Interviewer: What is the target?

Designer: A putative pre-16S rRNA nuclease from Gammaproteobacteria, possibly just one domain of it. The site is mostly helical, with a connecting loop and a short strand beside it. The binder is a nanobody.

Interviewer: The target sequence is MSDTYLGFDAGAKRLGIAVGEAITGHARALSVLDCDQGIPDWPALESLIREWRPRALIVGIPRHADGSASHSTRLAERFAGELARRTGCSVHRIDEHLSSHEARSELRGRGHPAKVIDAEAARIILETWLSEQSP

The starting nanobody is QVQLQESGGGLVQPGGSLRLSCAASGSLSSFNILGWYRQAPGKQREQVATIATGDLTLYADSVKGRFTISRDNAKNTVYLQMNSLKPEDTAVYYCNAVRMPSPRRYTESWGQGTQVTVSS

Structure prediction before any mutation:
């Protein structure tokens, strides 16, 4: 049984991807795929998932502080549903605060590359989920 | 506070090589994103090379295949190996480190810069 997990930061323009292990509780930034209005290159993503053979897939779901949905919420939920349908893998959702997008926008405005930021966001999402699975 | 100090800059002929080092006063392993940036006179500072956790790297198109970023966490040092240097690479090179303790927060540290001059 695989101990490997993949984490995702799904956005309109980019999909951040991270990989981690439950035994260590650690994740690392893996890659970023370009998206067209929230739609990634599915063949490339499916190939990556087949390569890593993860036990489960973790998707960050951004929400307002009061729990209400935004456009980003709906985009992430659509991605999670398609991911489950196409891969047959277990898909878990973890809530994230919409203010995380503000911090990342600030980093991009300071000249940091969006792809590295988004991959790190996916790593943090996955690592958070892994930490919640500990007894 | 982590302080960053660049070294290894200098004058080099086109086609030559330099290795920049960025020494940190504290642990680099606590930082999520490490990078090299450069600024030529009269221009905006631009990203050159970035390395994330798990050693995911991203390079500016103008340096791909010529520059390599790496880190040695045991020595708290980030490196930039610059090969096949061109006059267009002339700039002050800055080291940068970003800590992201959560998706909503970050802190950032910059070095003071080291001059690289490529001239025939």
């Amino acid at each position: 049984m695989s101990d490997t997990y993949l984490g995702f930061d799904a956005g309109a323009k980019r999909l951040g991807i991270a990989v981690g292990e439950a035994i260590t509780g650690h994740a690392r930034a893996l890659s970023v795929l370009d998206c067209d209005q929230g739609i990634p290159d599915w063949p490339a993503l499916e190939s990556l998932i087949r390569e890593w053979r993860p036990r489960a897939l973790i998707v960050g779901i951004p929400r307002h502080a009061d729990g209400s949905a935004s456009h980003s919420t709906r985009l992430a939920e659509r991605f999670a549903g398609e991911l489950a349908r196409r891969t047959g893998c277990s898909v878990h959702r973890i809530d994230e605060h919409l203010s995380s997008h503000e911090a990342r926008s600030e980093l991009r405005g300071r000249g940091h590359p969006a792809k590295v930021i988004d991959a790190e966001a996916a790593r943090i999402i996955l690592e958070t989920w892994l930490s919640e699975q500990s007894p | 506070q982590v302080q960053l100090q660049e070294s290894g800059g200098g004058l080099v002929q086109p086609g030559g090589s330099l290795r920049l080092s960025c020494a940190a006063s504290g642990s680099l392993s606590s930082f999520n994103i490490l990078g090299w940036y450069r600024q030529a006179p009269g221009k905006q500072r631009e990203q050159v090379a970035t390395i994330a956790t798990g050693d995911l790297t991203l390079y500016a198109d103008s340096v791909k295949g010529r520059f390599t970023i790496s880190r040695d966490n045991a020595k708290n040092t980030v490196y930039l190996q610059m090969n096949s240097l061109k006059p267009e690479d002339t700039a002050v090179y800055y080291c940068n480190a970003v800590r992201m303790p959560s998706p909503r927060r970050y802190t950032e540290s910059w070095g003071q810069g080291t001059q690289v001059t490529v001239s025939s």

How should I read the results?

Designer: Every structure and binding change here comes from a model's predictions, with nothing measured. Residues are numbered sequentially along each chain, without an antibody numbering scheme. Each round mutates the best design so far, the template, and is compared with it.

Interviewer: The first round is I33M, in CDR1, where isoleucine rests against target Val116 and Glu120. Could it strengthen binding?

Designer: No, predicted binding stays level. Methionine keeps target Val116 and trades Glu120 for His112 and Ile117, apparently an even exchange. The template stays.

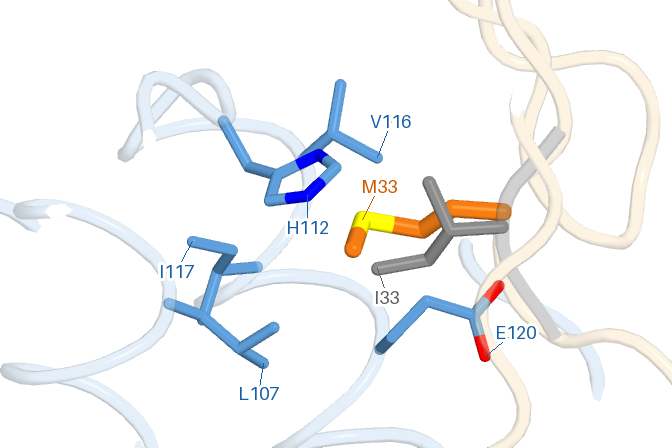
I33M beside target His112, Val116, Ile117 and Glu120, with the old side chain gray, the new one orange and target residues blue. In every panel, a dashed line is a polar contact in that particular model; a bond that most other predictions lack is treated as absent in the text.

Interviewer: In CDR2, Ala52 touches target Glu120, while Thr53 hydrogen-bonds to it and contacts Arg123. Would A52N+T53S make binding worse or better?

Designer: Neither, in the prediction. Both new residues only graze the target, but CDR3 gains backbone hydrogen bonds to target Ser100 and Ala103, which may compensate. Neither mutation is kept.

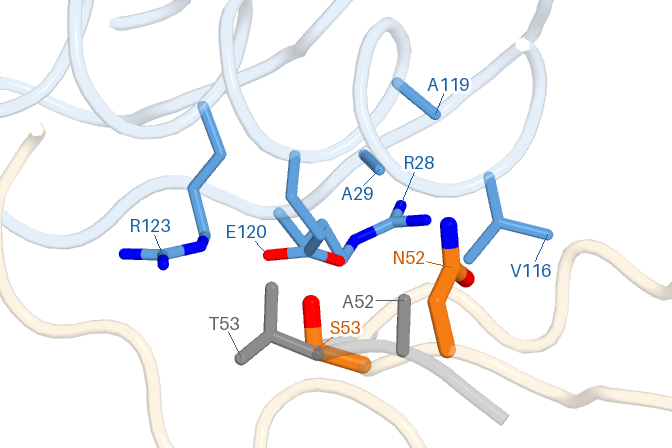
A52N+T53S near target Arg28, Ala29, Glu120 and Arg123.

Interviewer: If T53Q alone replaced that hydrogen-bonding threonine, would binding suffer?

Designer: No, it is expected to hold steady. Glutamine lies against target Arg123 without the bonds to Glu120, suggesting those are dispensable. Thr53 remains.

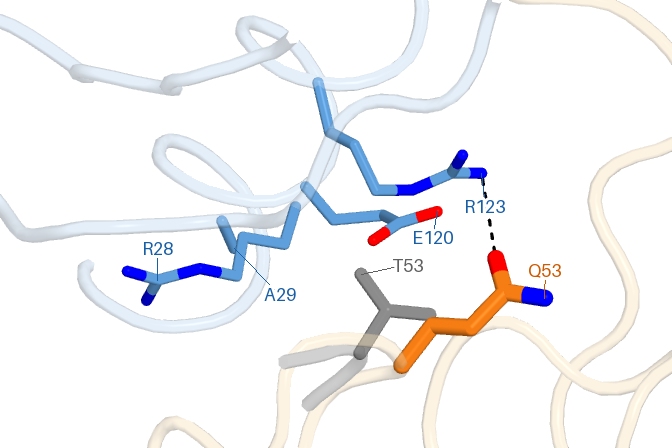
T53Q near target Glu120 and Arg123.

Interviewer: In CDR3, Met100 contacts target Leu107 and Ile124. The binder's Glu108 forms a salt bridge with target Arg110 and a hydrogen bond to His112. Could M100I+E108W boost binding?

Designer: No, predicted binding falls sharply. Isoleucine keeps only target Ile124, and tryptophan lies on Leu107 and Arg110 with neither polar link. Losing the charge pair is a plausible cause, though either mutation could contribute. Both are dropped.

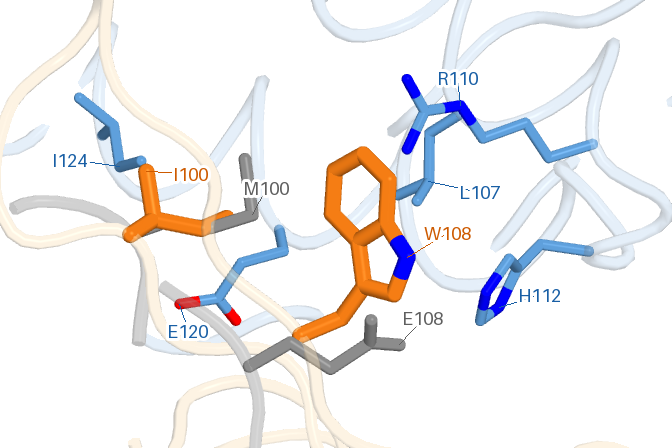
M100I+E108W with target Leu107, Arg110, His112 and Ile124.

Interviewer: Tyr106, also in CDR3, hydrogen-bonds to target Glu106 and leans on Leu107 and Arg110. Would Y106P be worse or better?

Designer: Better, the model predicts, and it enters the template. Proline sits against target Ala103 and Leu107, while the binder's Met100 picks up target Arg104 and Glu120. The loop may settle more favorably, but the contacts alone don't explain the gain.

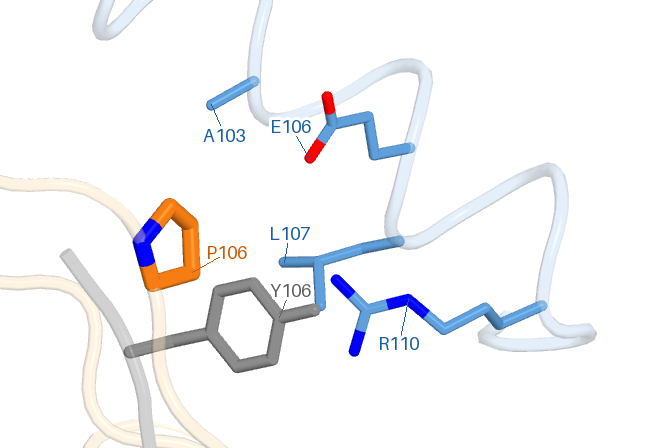
Y106P with target Ala103, Glu106, Leu107 and Arg110.

Interviewer: The binder's Ile33 now touches target Val116, Ile117 and Glu120. Would binding suffer with I33V?

Designer: No, computed binding holds. The shorter valine loses target Ile117, which the binder's Met100 takes up. This position seems to accept several hydrophobic side chains. Ile33 stays.

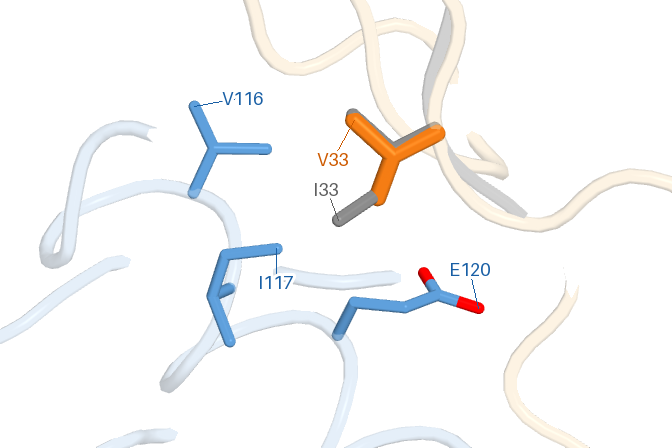
I33V with target Val116, Ile117 and Glu120.

Interviewer: The binder's Ala52 brushes target Ala29, Val116 and Glu120, and Ser102 in CDR3 just reaches target Ser100. Could A52L+S102G boost binding?

Designer: Yes, predicted binding improves, and both join the template. The contacts remain faint, with leucine adding target Ala119 and glycine adding Ile124. Leucine may fill space while glycine frees the loop, but neither can be credited alone.

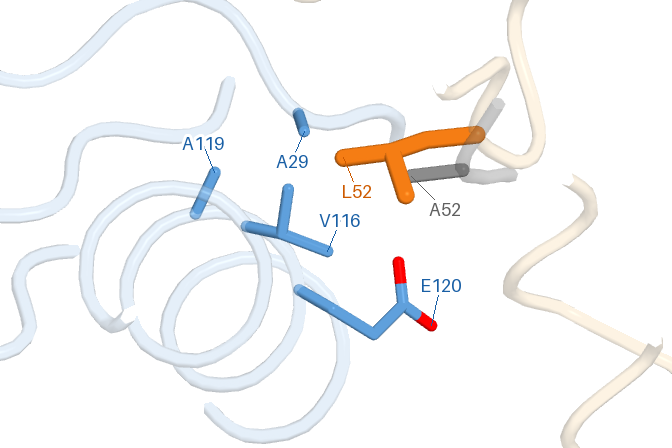
A52L near target Ala29, Val116, Ala119 and Glu120.

Interviewer: In CDR3, Asn96 skims target His112, and Gly102 skims Ser100 and Ile124. Would N96D+G102R make things worse or better?

Designer: Worse, by prediction, so the template stands. Aspartate still hardly reaches target His112. Arginine meets Ile124 and hydrogen-bonds to Thr128 and Ser131, but the binder's Asn32 loses its bond to target Glu120. The long side chain may shift the fit, or the new aspartate may be costly to shield from water.

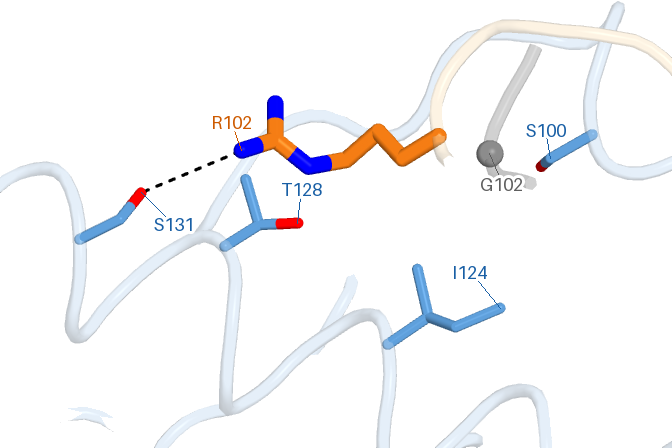
G102R with target Ile124, Thr128 and Ser131.

Interviewer: Asn32 in CDR1 hydrogen-bonds to target Glu120, which the binder's Leu52 only brushes. Would binding suffer with N32D+L52M?

Designer: No, it should hold steady in the model. Aspartate forms a salt bridge with target Arg123 but sits near the like-charged Glu120, so attraction and repulsion may cancel. Methionine rests on target Val116 and Glu120. Neither is adopted.

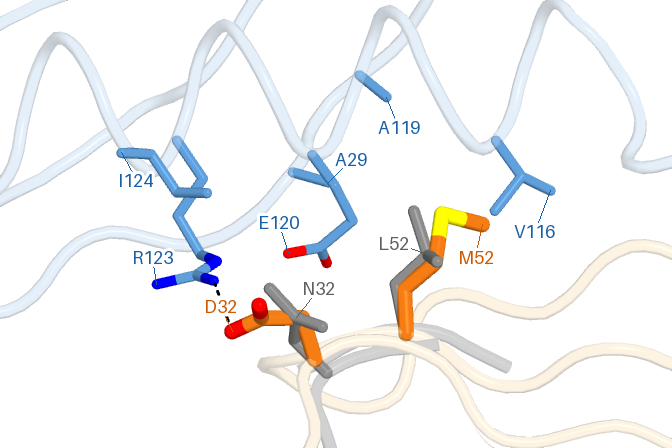
N32D+L52M with target Val116, Glu120 and Arg123.

Interviewer: Gly54 in CDR2 lies just within reach of target Arg28, and the binder's Glu108 holds Arg110 and His112. Could G54D+E108Y boost binding?

Designer: No, the prediction is far worse, and both are discarded. The model cannot place the binder with confidence, so there are no reliable new contacts to describe. Removing the glutamate again is suspect, but G54D could share the blame.

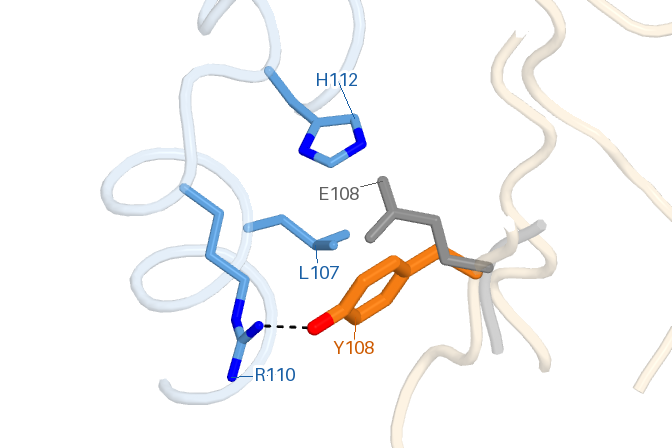
E108Y with target Leu107, Arg110 and His112.

Interviewer: Pro103 in CDR3 makes only glancing contact with target Ser99 and Ser100. Would P103L be worse or better?

Designer: Neither is predicted. Leucine settles against target Ser100, Ala121 and Ile124, but the binder's Arg105 loses a salt bridge to target Glu106, perhaps offsetting the extra packing. Pro103 stays.

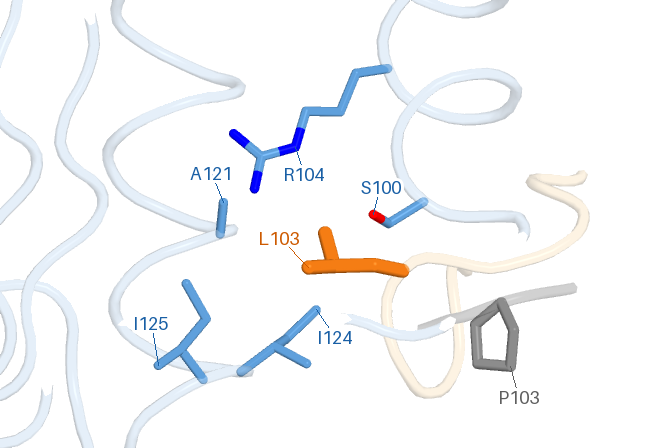
P103L near target Ser100, Ala121 and Ile124, with the old binder laid onto the new pose.

Interviewer: The binder's Pro106 now contacts target Ala103, Glu106 and Leu107. Would binding suffer with P106S?

Designer: No, modelled binding is about the same. Serine keeps only target Leu107, so proline's rigid ring seems unnecessary in this template, though it remains in place.

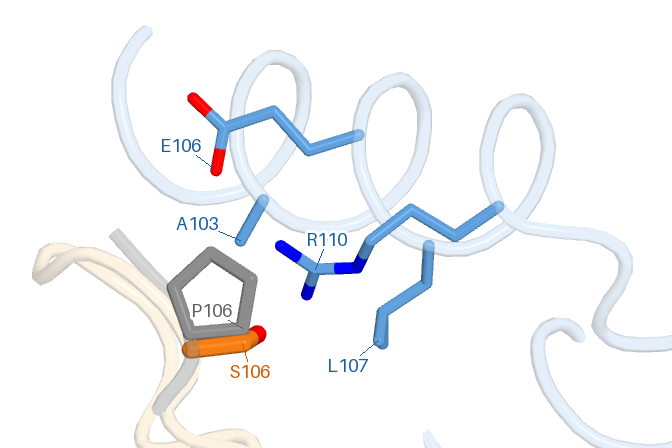
P106S with target Ala103, Glu106 and Leu107.

Interviewer: Take that same proline, along with Glu108 and its links to target Arg110 and His112. Could P106D+E108P boost binding?

Designer: No, predicted binding weakens greatly, and the pair is dropped. Aspartate finds no stable contact, and the new proline only skims target Leu107, Arg110 and His112. The salt bridges to target Arg110 and Glu106 both vanish. Aspartate may also be repelled by Glu106, so the causes can't be separated.

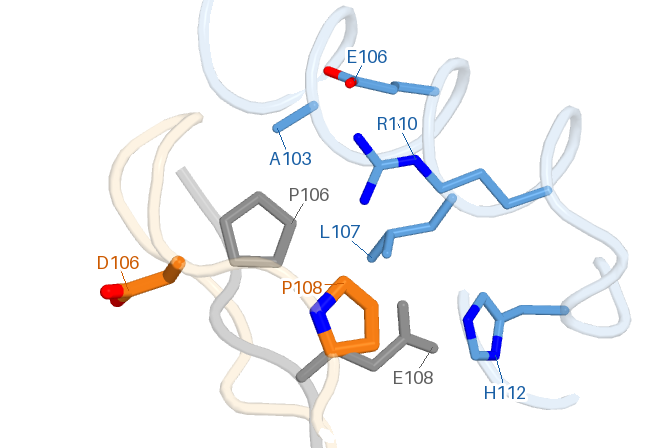
P106D+E108P with target Glu106, Leu107, Arg110 and His112.

Interviewer: Would P106F, at that same spot against target Ala103, Glu106 and Leu107, be worse or better?

Designer: Neither, as computed, so proline stays. Phenylalanine keeps those neighbors and adds target Arg110, while the binder's Asn32 loses its bond to target Glu120. Since both small and large residues fit, bulk alone is unlikely to explain why the original tyrosine fared worse.

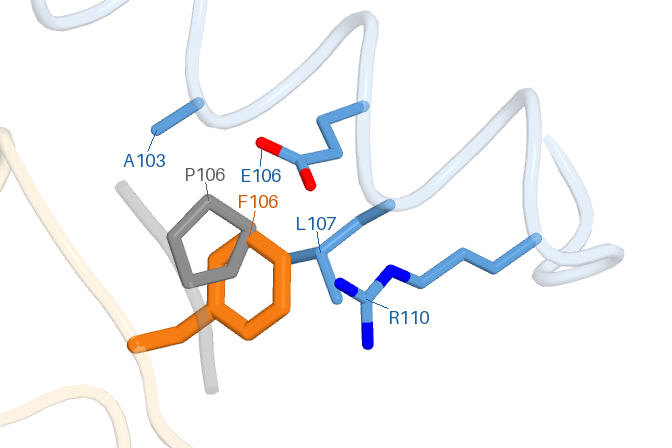
P106F with target Ala103, Glu106, Leu107 and Arg110.

Interviewer: Thr50 in CDR2 sits against target Val116. Would binding suffer with T50F?

Designer: No, it is predicted to hold. The ring covers target Pro113 as well as Val116, so there seems to be room, but no evident benefit. Thr50 is retained.

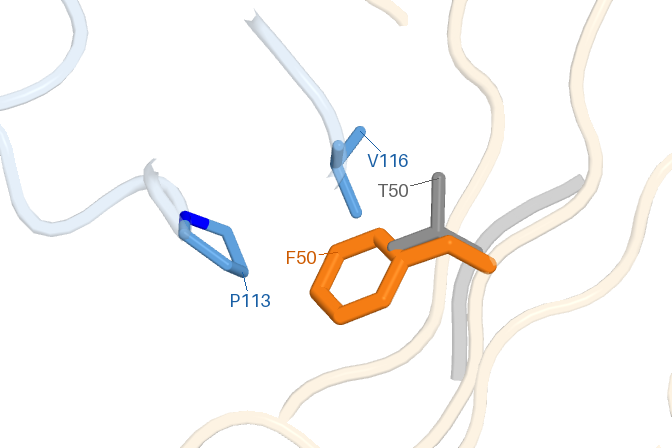
T50F with target Pro113 and Val116.

Interviewer: Could E108S on its own boost binding, replacing the glutamate that engages target Arg110 and His112?

Designer: No, predicted binding drops, and Glu108 stays. Serine keeps the hydrogen bond to target His112 but cannot form the salt bridge, and the framework's Tyr37 trades packing on target His112 for Pro113. This single mutation is the clearest sign that the charge pair matters.

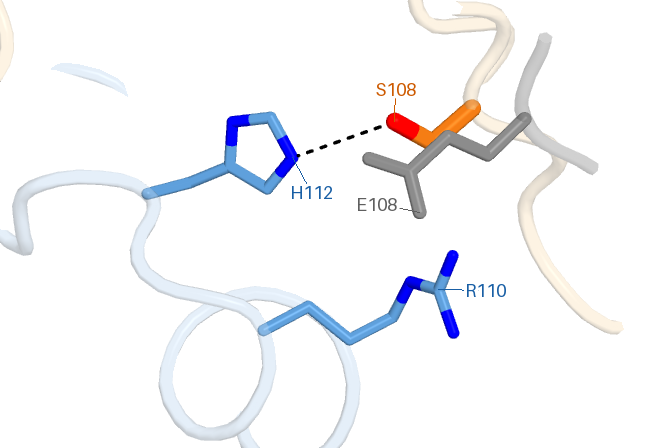
E108S with target Arg110 and His112.

Interviewer: Leu58 in CDR2 contacts target Val116. Would L58F be worse or better?

Designer: Better, according to the model, and it joins the template. Phenylalanine spans target Lys115, Val116 and Ala119, and the binder's Leu52 now presses against target Glu120. The broad ring probably covers more nonpolar helix surface, including the carbon stem of the lysine.

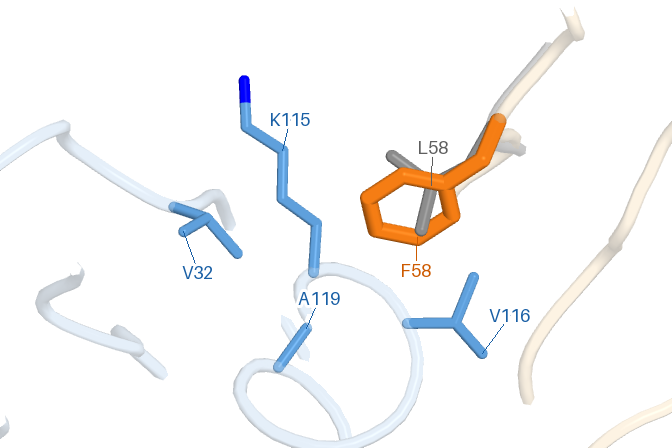
L58F with target Lys115, Val116 and Ala119.

Interviewer: The binder's Thr53 now only grazes target Arg28, Ala29 and Arg123. Would binding suffer with T53S?

Designer: No, it is expected to stay level. Serine lightly touches target Glu120 and Arg123, so the lost methyl group probably contributed little. The template is unchanged.

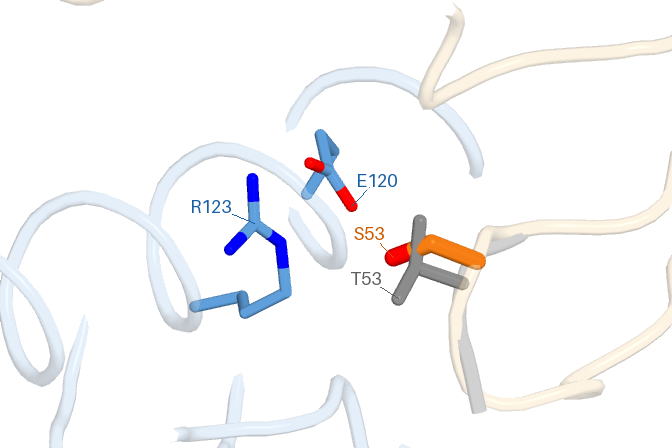
T53S near target Glu120 and Arg123.

Interviewer: Which design comes out best overall?

Designer: The one carrying A52L+L58F+S102G+Y106P. Its predicted binding is far better than at the start, and its modelled interface is confident.

Its sequence is QVQLQESGGGLVQPGGSLRLSCAASGSLSSFNILGWYRQAPGKQREQVATILTGDLTFYADSVKGRFTISRDNAKNTVYLQMNSLKPEDTAVYYCNAVRMPGPRRPTESWGQGTQVTVSS

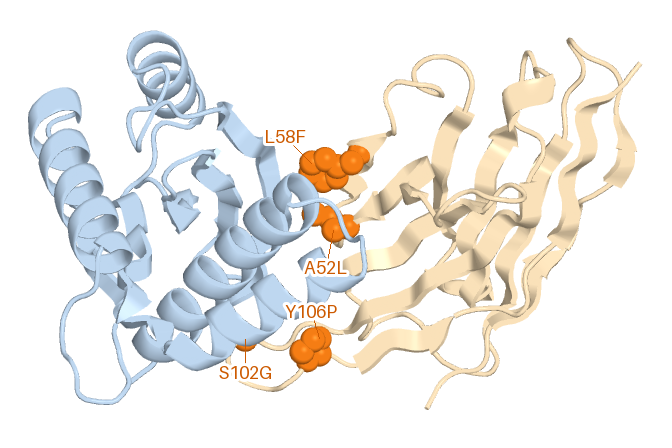
The final complex, with the target pale blue, the binder pale orange and side chains that differ from the start as orange spheres.

Interviewer: So what does this target want from a binder?

Designer: The predictions favor a glutamate at binder position 108, paired with target Arg110 and bonded to His112. Every variant that replaces it is predicted to fare worse. In the final model, further polar links run from binder Asn32 to target Glu120, Tyr37 to target His112, and Arg105 to target Glu106.

The predictions also favor nonpolar cover for the helices. An aromatic ring at binder position 58 suits the patch around target Val116, with a hydrophobic residue at 33 nearby. Binder Val98, Met100 and Pro106 gather around target Leu107, and serine or phenylalanine does about as well at 106. Leucine at 52 and glycine at 102 are favored as a pair, while 50, 53 and 103 tolerate the replacements tried.

Above all, avoid giving up the charge at 108. The combinations N96D+G102R, M100I+E108W, G54D+E108Y and P106D+E108P are disfavored, though their individual costs are unresolved. Extra contacts alone are a poor guide, since several larger side chains touch more of the target with no predicted gain.